Biochemist: Met53 catches my eye first at this site. It sits on a helix of the target with Met57 one turn further on, and Met42 also belongs to the site, so much of the surface is greasy. The target is a DUF1059 domain-containing protein from an Acidimicrobiia bacterium, and the binder is a nanobody, numbered straight along its chain. Structures and binding effects alike are computed here; none is measured.
Target sequence: MQLACESVVPGLSCEYIAKGDTVVAVQQEMMEHGDQAHSSLMDGASPQEMARMKEEMEAHIFDLLRVR
Starting nanobody, the first incumbent: QVQLVESGGGSVQAGGSLRLSCAASGTTFLLRTFGWFRQAPGKEREGVAALYVFGGSTYYADSVKGRFTVSLDNAKNTVYLQMNSLKPEDTALYYCAADVTRTTPTLTPSEYYYWGQGTQVTVSA

Predicted starting complex, target first:
């Protein structure tokens, strides 16, 4: 099972593909990729904004994987 | 998927005010930078005002500084353009744009991924 970073964020140029045996594994790999490669997209965010964005992104990735 | 819908355009006499709205829907938590652009007949599209969603950083075209204000209402996922002291030269089709990769407000149209359909502003002498 896999998910492309460009599928998660249309308009972002990124060739990364998260791979794993479960939805949770792919979700976790994608979240770690975002923290490592795309951390600047959270520049200026408060801790509360960061927490909210992480929660929304996790839900978004889960929804993308669930409909596959 | 994100959609942007502008509203609030209309006709006003010089010296008047209008407030434009840009309602964002869909996966709006992905958006980072909003921009307002305008295009008058026979002219190229030009940037008017831009805003970054975190910390409220803004940037304005010189021709509108002190007259126009861009703002964001996060609860409504809506960006506003308050236009005061309007001039006939402000007459144009106004577009809302948004992007997911920019963290600095920019007035360059090619740096924006999502676009609205536009709302007409007409300022008569």
């Amino acid at each position: 099972m896999q998910l492309a970073c460009e599928s998660v964020v249309p308009g972002l140029s990124c060739e990364y593909i998260a791979k794993g045996d479960t939805v949770v594994a792919v979700q976790q790999e994608m979240m770690e990729h975002g923290d490592q490669a795309h951390s600047s997209l959270m520049d200026g965010a408060s801790p509360q904004e960061m927490a909210r964005m992480k929660e929304e992104m996790e839900a978004h990735i889960f929804d993308l994987l669930r409909v596959r | 998927q994100v959609q942007l819908v502008e509203s609030g355009g209309g006709s006003v006499q010089a010296g008047g005010s209008l407030r434009l709205s840009c309602a964002a829907s869909g996966t709006t938590f992905l958006l980072r930078t909003f921009g307002w652009f305008r295009q008058a007949p026979g002219k190229e599209r030009e940037g008017v005002a831009a805003l970054y969603v975190f910390g409220g950083s803004t940037y304005y075209a010189d021709s509108v500084k002190g007259r126009f204000t861009v703002s964001l209402d996060n609860a409504k996922n809506t960006v506003y353009l308050q236009m005061n002291s309007l001039k006939p030269e402000d007459t144009a089709l106004y577009y809302c744009a948004a992007d997911v990769t920019r963290t600095t407000p920019t007035l360059t149209p090619s740096e924006y991924y999502y676009w609205g359909q536009g709302t007409q502003v007409t300022v008569s002498a």

Structural biologist: In the starting model, the binder's Phe29 (CDR1) covers Met53, Glu56, Met57 and His60, while Phe54 (CDR2) sits over Met42, Gly44, Ala45 and Glu49. CDR3 lies along the target's loop from Val9 to Leu12.

Biochemist: Take T106V/L107P first. Both residues are in CDR3, and neither has a lasting contact with the target. If it isn't too much trouble, could you let me know whether the pair is likely to hurt the interaction?

Structural biologist: No, the predicted interaction stays about the same, and the incumbent is kept. Val106 and Pro107 also stand clear of the target, which probably explains the small effect.

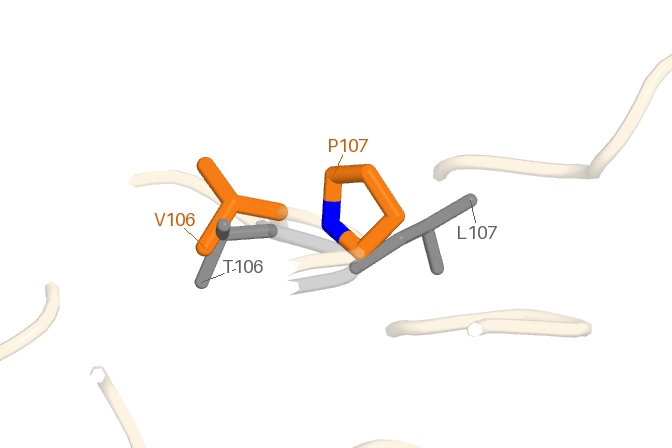
T106V/L107P, with the old side chains in gray and the new ones in orange; no target residue is close enough to be drawn. Each close-up shows one of several predicted models, with close polar atoms joined by dashes; the text follows the consensus of the predictions, so the two can differ.

Biochemist: Next, F29R/Y113H. Phe29 covers Met53, Glu56, Met57 and His60; Tyr113, in CDR3, lies against Pro10 and Gly11. Would this disrupt binding to the target?

Structural biologist: Yes, binding is predicted to be badly disrupted, so the incumbent stays. The model finds no reliable placement for the variant, leaving no new contacts to read. A charged arginine probably suits the two methionines poorly, but Y113H may share the blame.

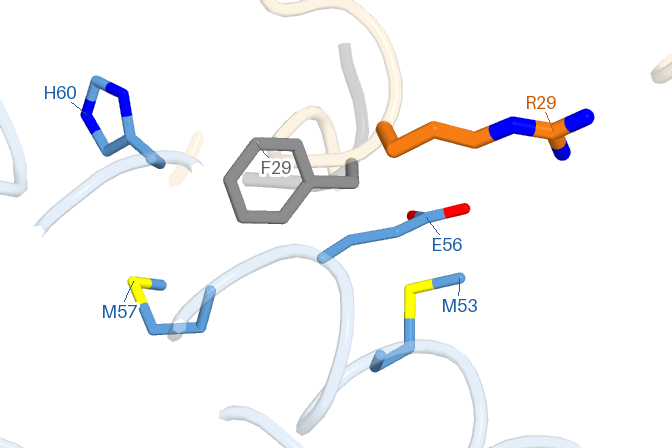
The F29R substitution beside the target's Met53, Glu56, Met57 and His60.

Biochemist: I need a binder at least as good as the incumbent. Does L30F/Y113H clear that bar? Leu30 (CDR1) touches Val9, and Tyr113 touches Pro10 and Gly11.

Structural biologist: No, it is predicted to fall short, and the incumbent stays. Yet Phe30 reaches both Val9 and Pro10, His113 keeps Pro10 and Gly11, and the binder's Thr27 gains His60. Only Thr103 loses its contact, with Leu41. The contacts don't clearly explain the drop.

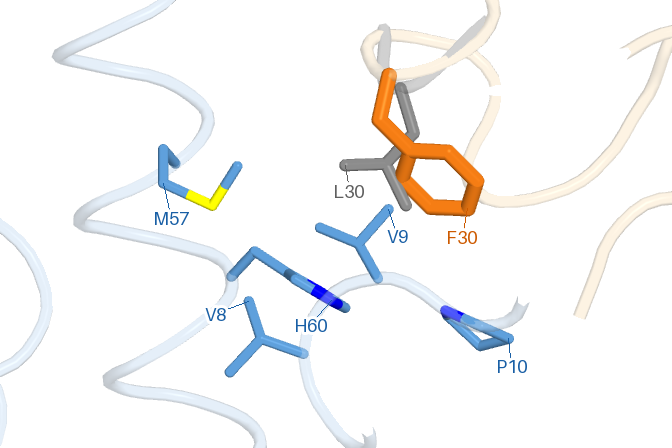
The L30F substitution near the target's Val8, Val9, Pro10, Met57 and His60.

Biochemist: Now G55W/T103L. Gly55 (CDR2) just grazes Gly44, and Thr103 (CDR3) rests on Leu41. Could you tell me whether this is likely to hurt the interaction?

Structural biologist: Yes, it likely hurts it, by a large predicted margin; the incumbent stays. Trp55 does settle on Gly44, Thr27 gains His60 and Leu30 gains Met57. But Leu103 has no lasting contact, Phe29 loses Met53, Phe54 loses Met42 and Val100 loses Gly11. The bulk of the tryptophan may be upsetting the fit around it, though T103L could contribute.

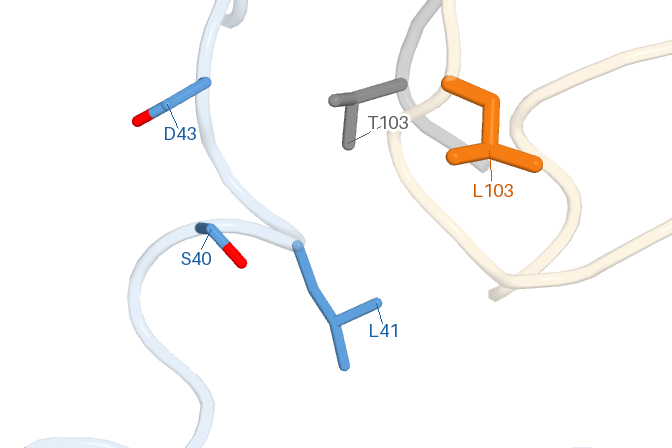
The T103L substitution near the target's Ser40, Leu41 and Asp43.

Biochemist: Would T101E/T104S disrupt binding? Both are in CDR3: Thr101 touches Leu12, and Thr104 has no lasting contact.

Structural biologist: No, the predictions have it enhancing binding, and this variant becomes the incumbent. Glu101 still touches Leu12 and Ser104 still touches nothing lasting, so the contacts don't explain the gain, nor which substitution brings it.

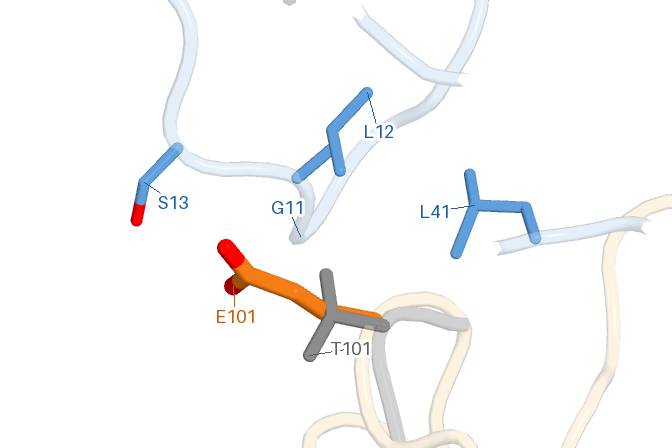
The T101E substitution near the target's Gly11, Leu12, Ser13 and Leu41.

Biochemist: Against that new incumbent, does T103H/Y113S at least hold level? Thr103 rests on Leu41, and Tyr113 on Pro10 and Gly11.

Structural biologist: No, it is predicted to fall short, and the incumbent stays. His103 makes no lasting contact, and Ser113 only brushes Gly11. Serine is probably too small to replace the tyrosine ring against Pro10, though T103H may also matter.

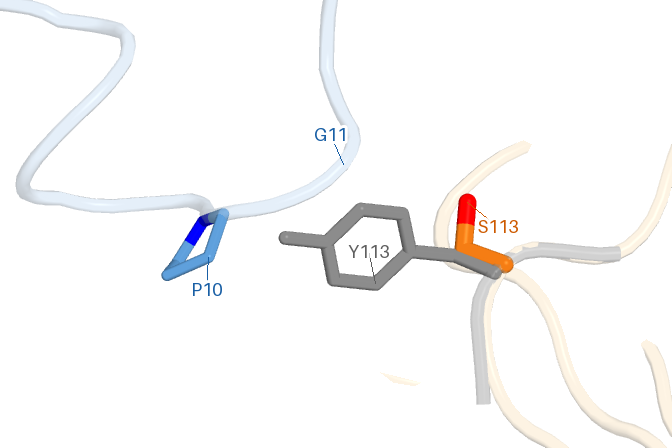
The Y113S substitution beside the target's Pro10 and Gly11.

Biochemist: R32H/F54V touches two loops. Arg32 (CDR1) hydrogen-bonds to the backbone of Leu41 and rests on that residue; Phe54 now covers Met42, Gly44, Ala45, Glu49 and Met53. Is the variant likely to hurt the interaction?

Structural biologist: Yes, the predicted harm is large, and the incumbent stays. No dependable placement emerges, so the new contacts are unknown. Valine is smaller than phenylalanine and has no ring, so it probably covers less of that surface, but R32H is not separated from it.

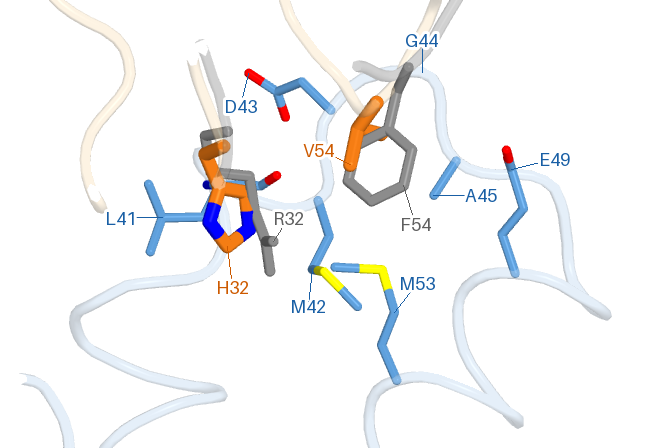
R32H and F54V near the target's Leu41, Met42, Asp43, Gly44, Ala45, Glu49 and Met53.

Biochemist: Would Y52H/E101L disrupt binding? Tyr52 (CDR2) hydrogen-bonds to the backbone of Asp43, and Glu101 touches Leu12.

Structural biologist: Yes, severely, according to the predictions; the incumbent stays. The model cannot place this variant with confidence either. Losing the tyrosine's hydrogen bond is a plausible cause, but the pair can't be untangled.

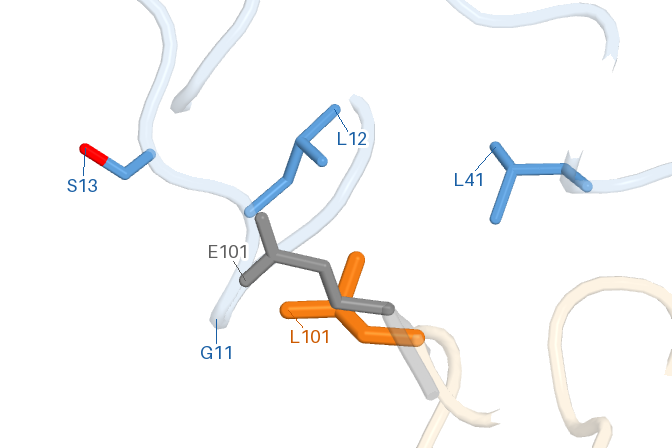
The E101L substitution near the target's Gly11, Leu12, Ser13 and Leu41.

Biochemist: Does G55I/Y114N match the incumbent? Gly55 grazes Gly44, and Tyr114 (CDR3) grazes Pro10.

Structural biologist: No, it is predicted to fall far short, and the incumbent stays. Its pose is too uncertain to interpret. A branched side chain in place of glycine may crowd the approach to Gly44, though Y114N could be responsible instead.

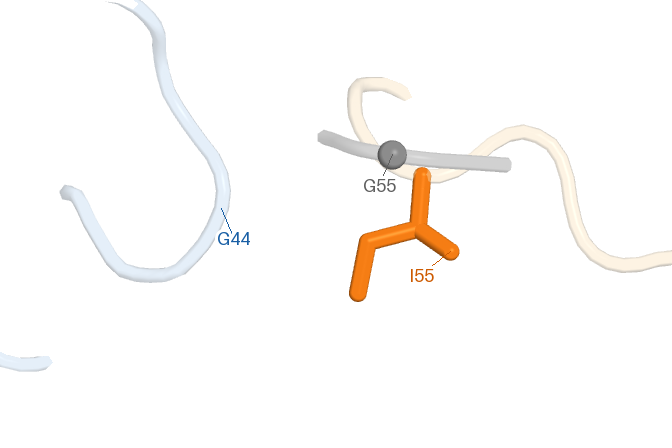
The G55I substitution beside the target's Gly44.

Biochemist: R32K/F54L is gentler on paper, since lysine keeps the positive charge and leucine stays greasy. The old residues hold Leu41 and the Met42 to Met53 surface, as before. Is it likely to hurt the interaction?

Structural biologist: Yes, and the predicted loss is again large; the incumbent stays. With no trustworthy pose, there are no contacts to compare. Keeping charge at one position and greasiness at the other seems not to be enough for the pair.

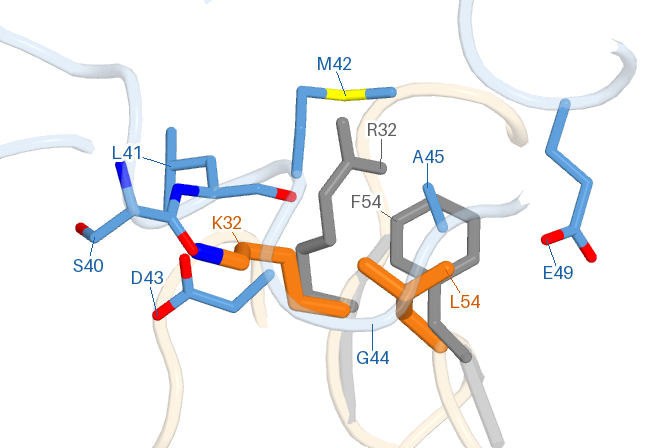
R32K and F54L, laid onto the earlier design's pose, near the target's Ser40, Leu41, Met42, Asp43, Gly44, Ala45 and Glu49.

Biochemist: Would T27H/Y52W disrupt binding? Thr27 (CDR1) skims His60, and Tyr52 makes its hydrogen bond to the backbone of Asp43.

Structural biologist: Yes, the predicted disruption is large, and the incumbent stays. The variant has no clear modelled position. Tryptophan keeps an aromatic side chain at 52 but is bulkier than tyrosine, which may not suit the spot; T27H remains a possible culprit.

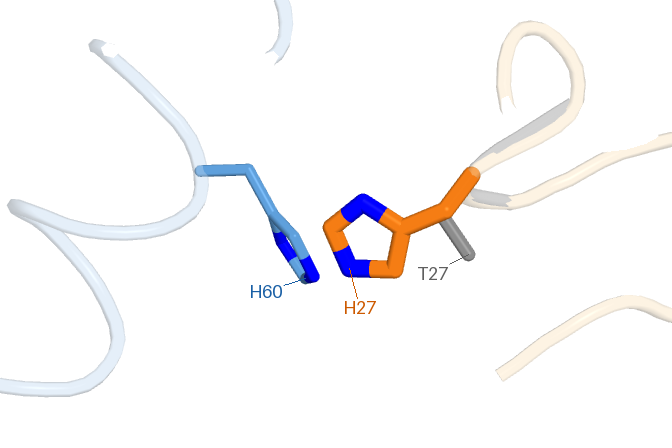
The T27H substitution, laid onto the earlier design's pose, beside the target's His60.

Biochemist: Does L30V/F54L clear the bar? Leu30 touches Val9, and Phe54 covers Met42, Gly44, Ala45, Glu49 and Met53.

Structural biologist: No, it is predicted to be far weaker, and the incumbent stays. Val30 keeps Val9. Leu54 keeps most of its patch, gaining Asp43 but losing Glu49. Elsewhere, Phe29 loses Met53, Tyr52 loses its hydrogen bond and Thr103 loses Leu41. Leucine, lacking the aromatic ring, probably fills the patch less well.

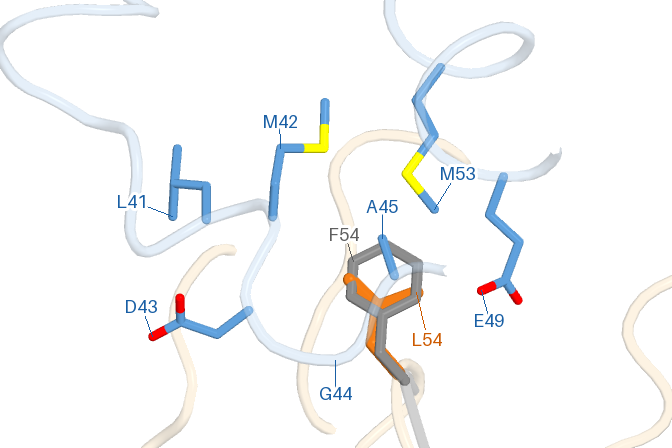
The F54L substitution near the target's Leu41, Met42, Asp43, Gly44, Ala45, Glu49 and Met53.

Biochemist: R32H/Y114F, then. Arg32 bonds to the backbone of Leu41 and rests on it, while Tyr114 grazes Pro10. Is this likely to hurt the interaction?

Structural biologist: Yes, by a wide predicted margin, and the incumbent stays. Oddly, His32 keeps both of the arginine's contacts and Phe114 sits more firmly on Pro10. The losses lie elsewhere: Phe54 from Met42, Val100 from Gly11 and Thr103 from Leu41. The contacts at the two changed positions don't explain the result.

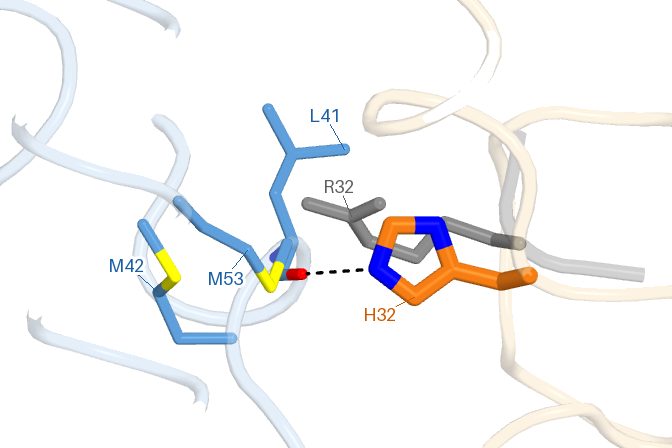
The R32H substitution near the target's Leu41, Met42 and Met53.

Biochemist: T106V/L107P comes up again, now on an incumbent carrying T101E/T104S. The old residues still have no lasting contact. Would it disrupt binding?

Structural biologist: No, it is predicted to enhance binding, and the variant becomes the incumbent. Val106 and Pro107 touch nothing lasting. Glu101 gains Leu41, while Arg32 and Thr103 lose their contacts with that residue's side. Proline is stiffer than leucine, so it may steady CDR3, but that is only a guess.

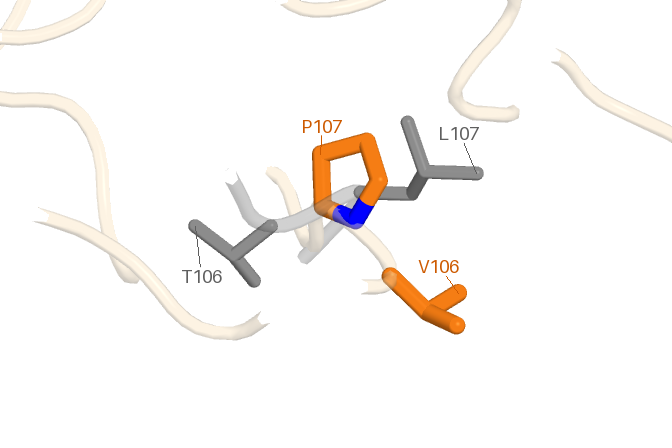
T106V/L107P on the later incumbent; no target residue is close enough to be drawn.

Biochemist: Y52H/E101L also returns. Tyr52 bonds to the backbone of Asp43, and Glu101 now touches Leu12 and Leu41. Is the variant at least as good as this incumbent?

Structural biologist: No, the predictions put it far behind, and the incumbent stays. His52 makes no lasting contact, Leu101 keeps only Leu12, and Val100 loses Gly11. The missing hydrogen bond from position 52 probably counts, with E101L as a possible partner in the loss.

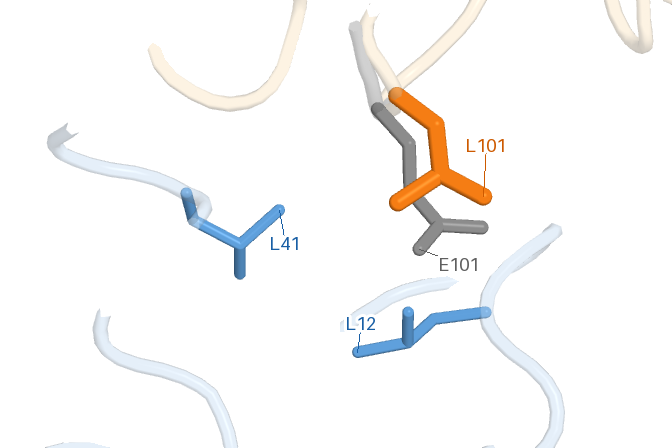
The E101L substitution beside the target's Leu12 and Leu41.

Biochemist: What about F54M/Y113A? Phe54 covers Met42, Gly44, Ala45, Glu49 and Met53; Tyr113 lies on Pro10 and Gly11. Is it likely to hurt the interaction?

Structural biologist: Yes, with a large predicted loss; the incumbent stays. No pose is firm enough to show new contacts. Both substitutions remove an aromatic ring, a likely reason, though their shares are unknown.

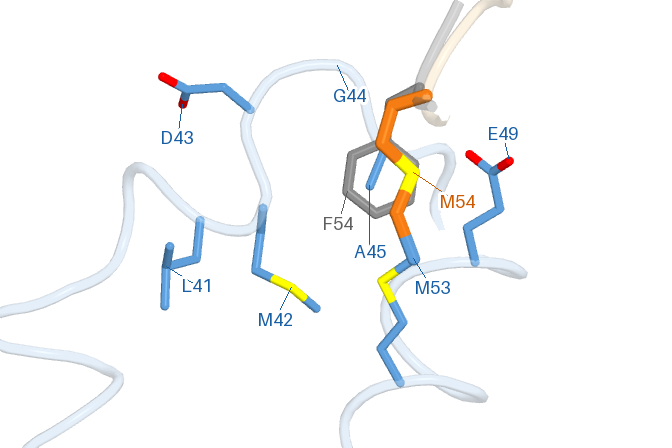
The F54M substitution near the target's Leu41, Met42, Asp43, Gly44, Ala45, Glu49 and Met53.

Biochemist: Would Y113D/Y114F disrupt binding? Tyr113 lies on Pro10 and Gly11, and Tyr114 now hydrogen-bonds to the backbone of Pro10.

Structural biologist: Yes, it is predicted to be strongly disruptive, and the incumbent stays. Asp113 merely brushes Gly11 and Phe114 merely brushes Pro10. Thr27 also loses His60, and Glu101 loses Leu41. Phenylalanine has no hydroxyl, so its side chain cannot make the tyrosine's hydrogen bond; the charge at 113 probably adds to the harm.

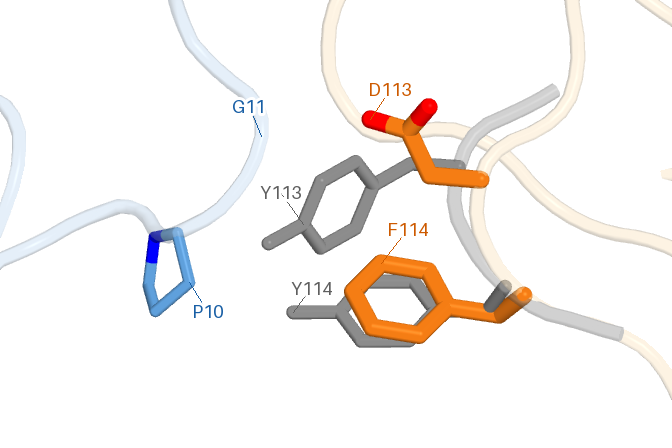
Y113D and Y114F beside the target's Pro10 and Gly11.

Biochemist: That was the last variant. Which design stands as the overall best?

Structural biologist: The one carrying T101E/T104S and T106V/L107P, predicted to be far better than the start.
Final nanobody: QVQLVESGGGSVQAGGSLRLSCAASGTTFLLRTFGWFRQAPGKEREGVAALYVFGGSTYYADSVKGRFTVSLDNAKNTVYLQMNSLKPEDTALYYCAADVERTSPVPTPSEYYYWGQGTQVTVSA

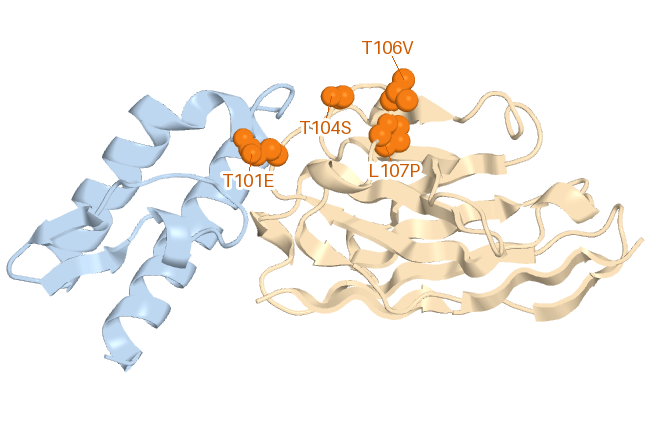
The whole final complex, with the target in pale blue, the binder in pale orange and the side chains that differ from the start as orange spheres.

Biochemist: So what does this target want from a binder?

Structural biologist: The predictions favor aromatic rings on its greasy surfaces. Phe54 suits the patch from Met42 to Met53: valine, leucine and methionine all come with large losses, though always beside a second substitution. Phe29 serves the helix from Met53 to His60, and its one tested replacement, arginine, does badly in a pair. Tyr113 suits Pro10 and Gly11; histidine, serine, alanine and aspartate all appear in weaker variants.

Polar reach matters too. Arg32 and Tyr52 bond to the backbones of Leu41 and Asp43, and no variant replacing either holds level. Tyr114 does the same at Pro10 in the final model, so its hydroxyl looks worth keeping. At 30, a greasy side chain meets Val9, but the tests don't rank leucine against its alternatives. Gly55 is best left small, as far as paired tests can show.

In CDR3, Glu101 belongs to the better designs, though its own share is unproven. Residues 106 and 107 can matter without touching the target, and their effect seems to depend on the rest of the loop. Avoid trading away the rings or those hydrogen-bonding side chains, and test substitutions singly where possible, because most of these lessons come from pairs.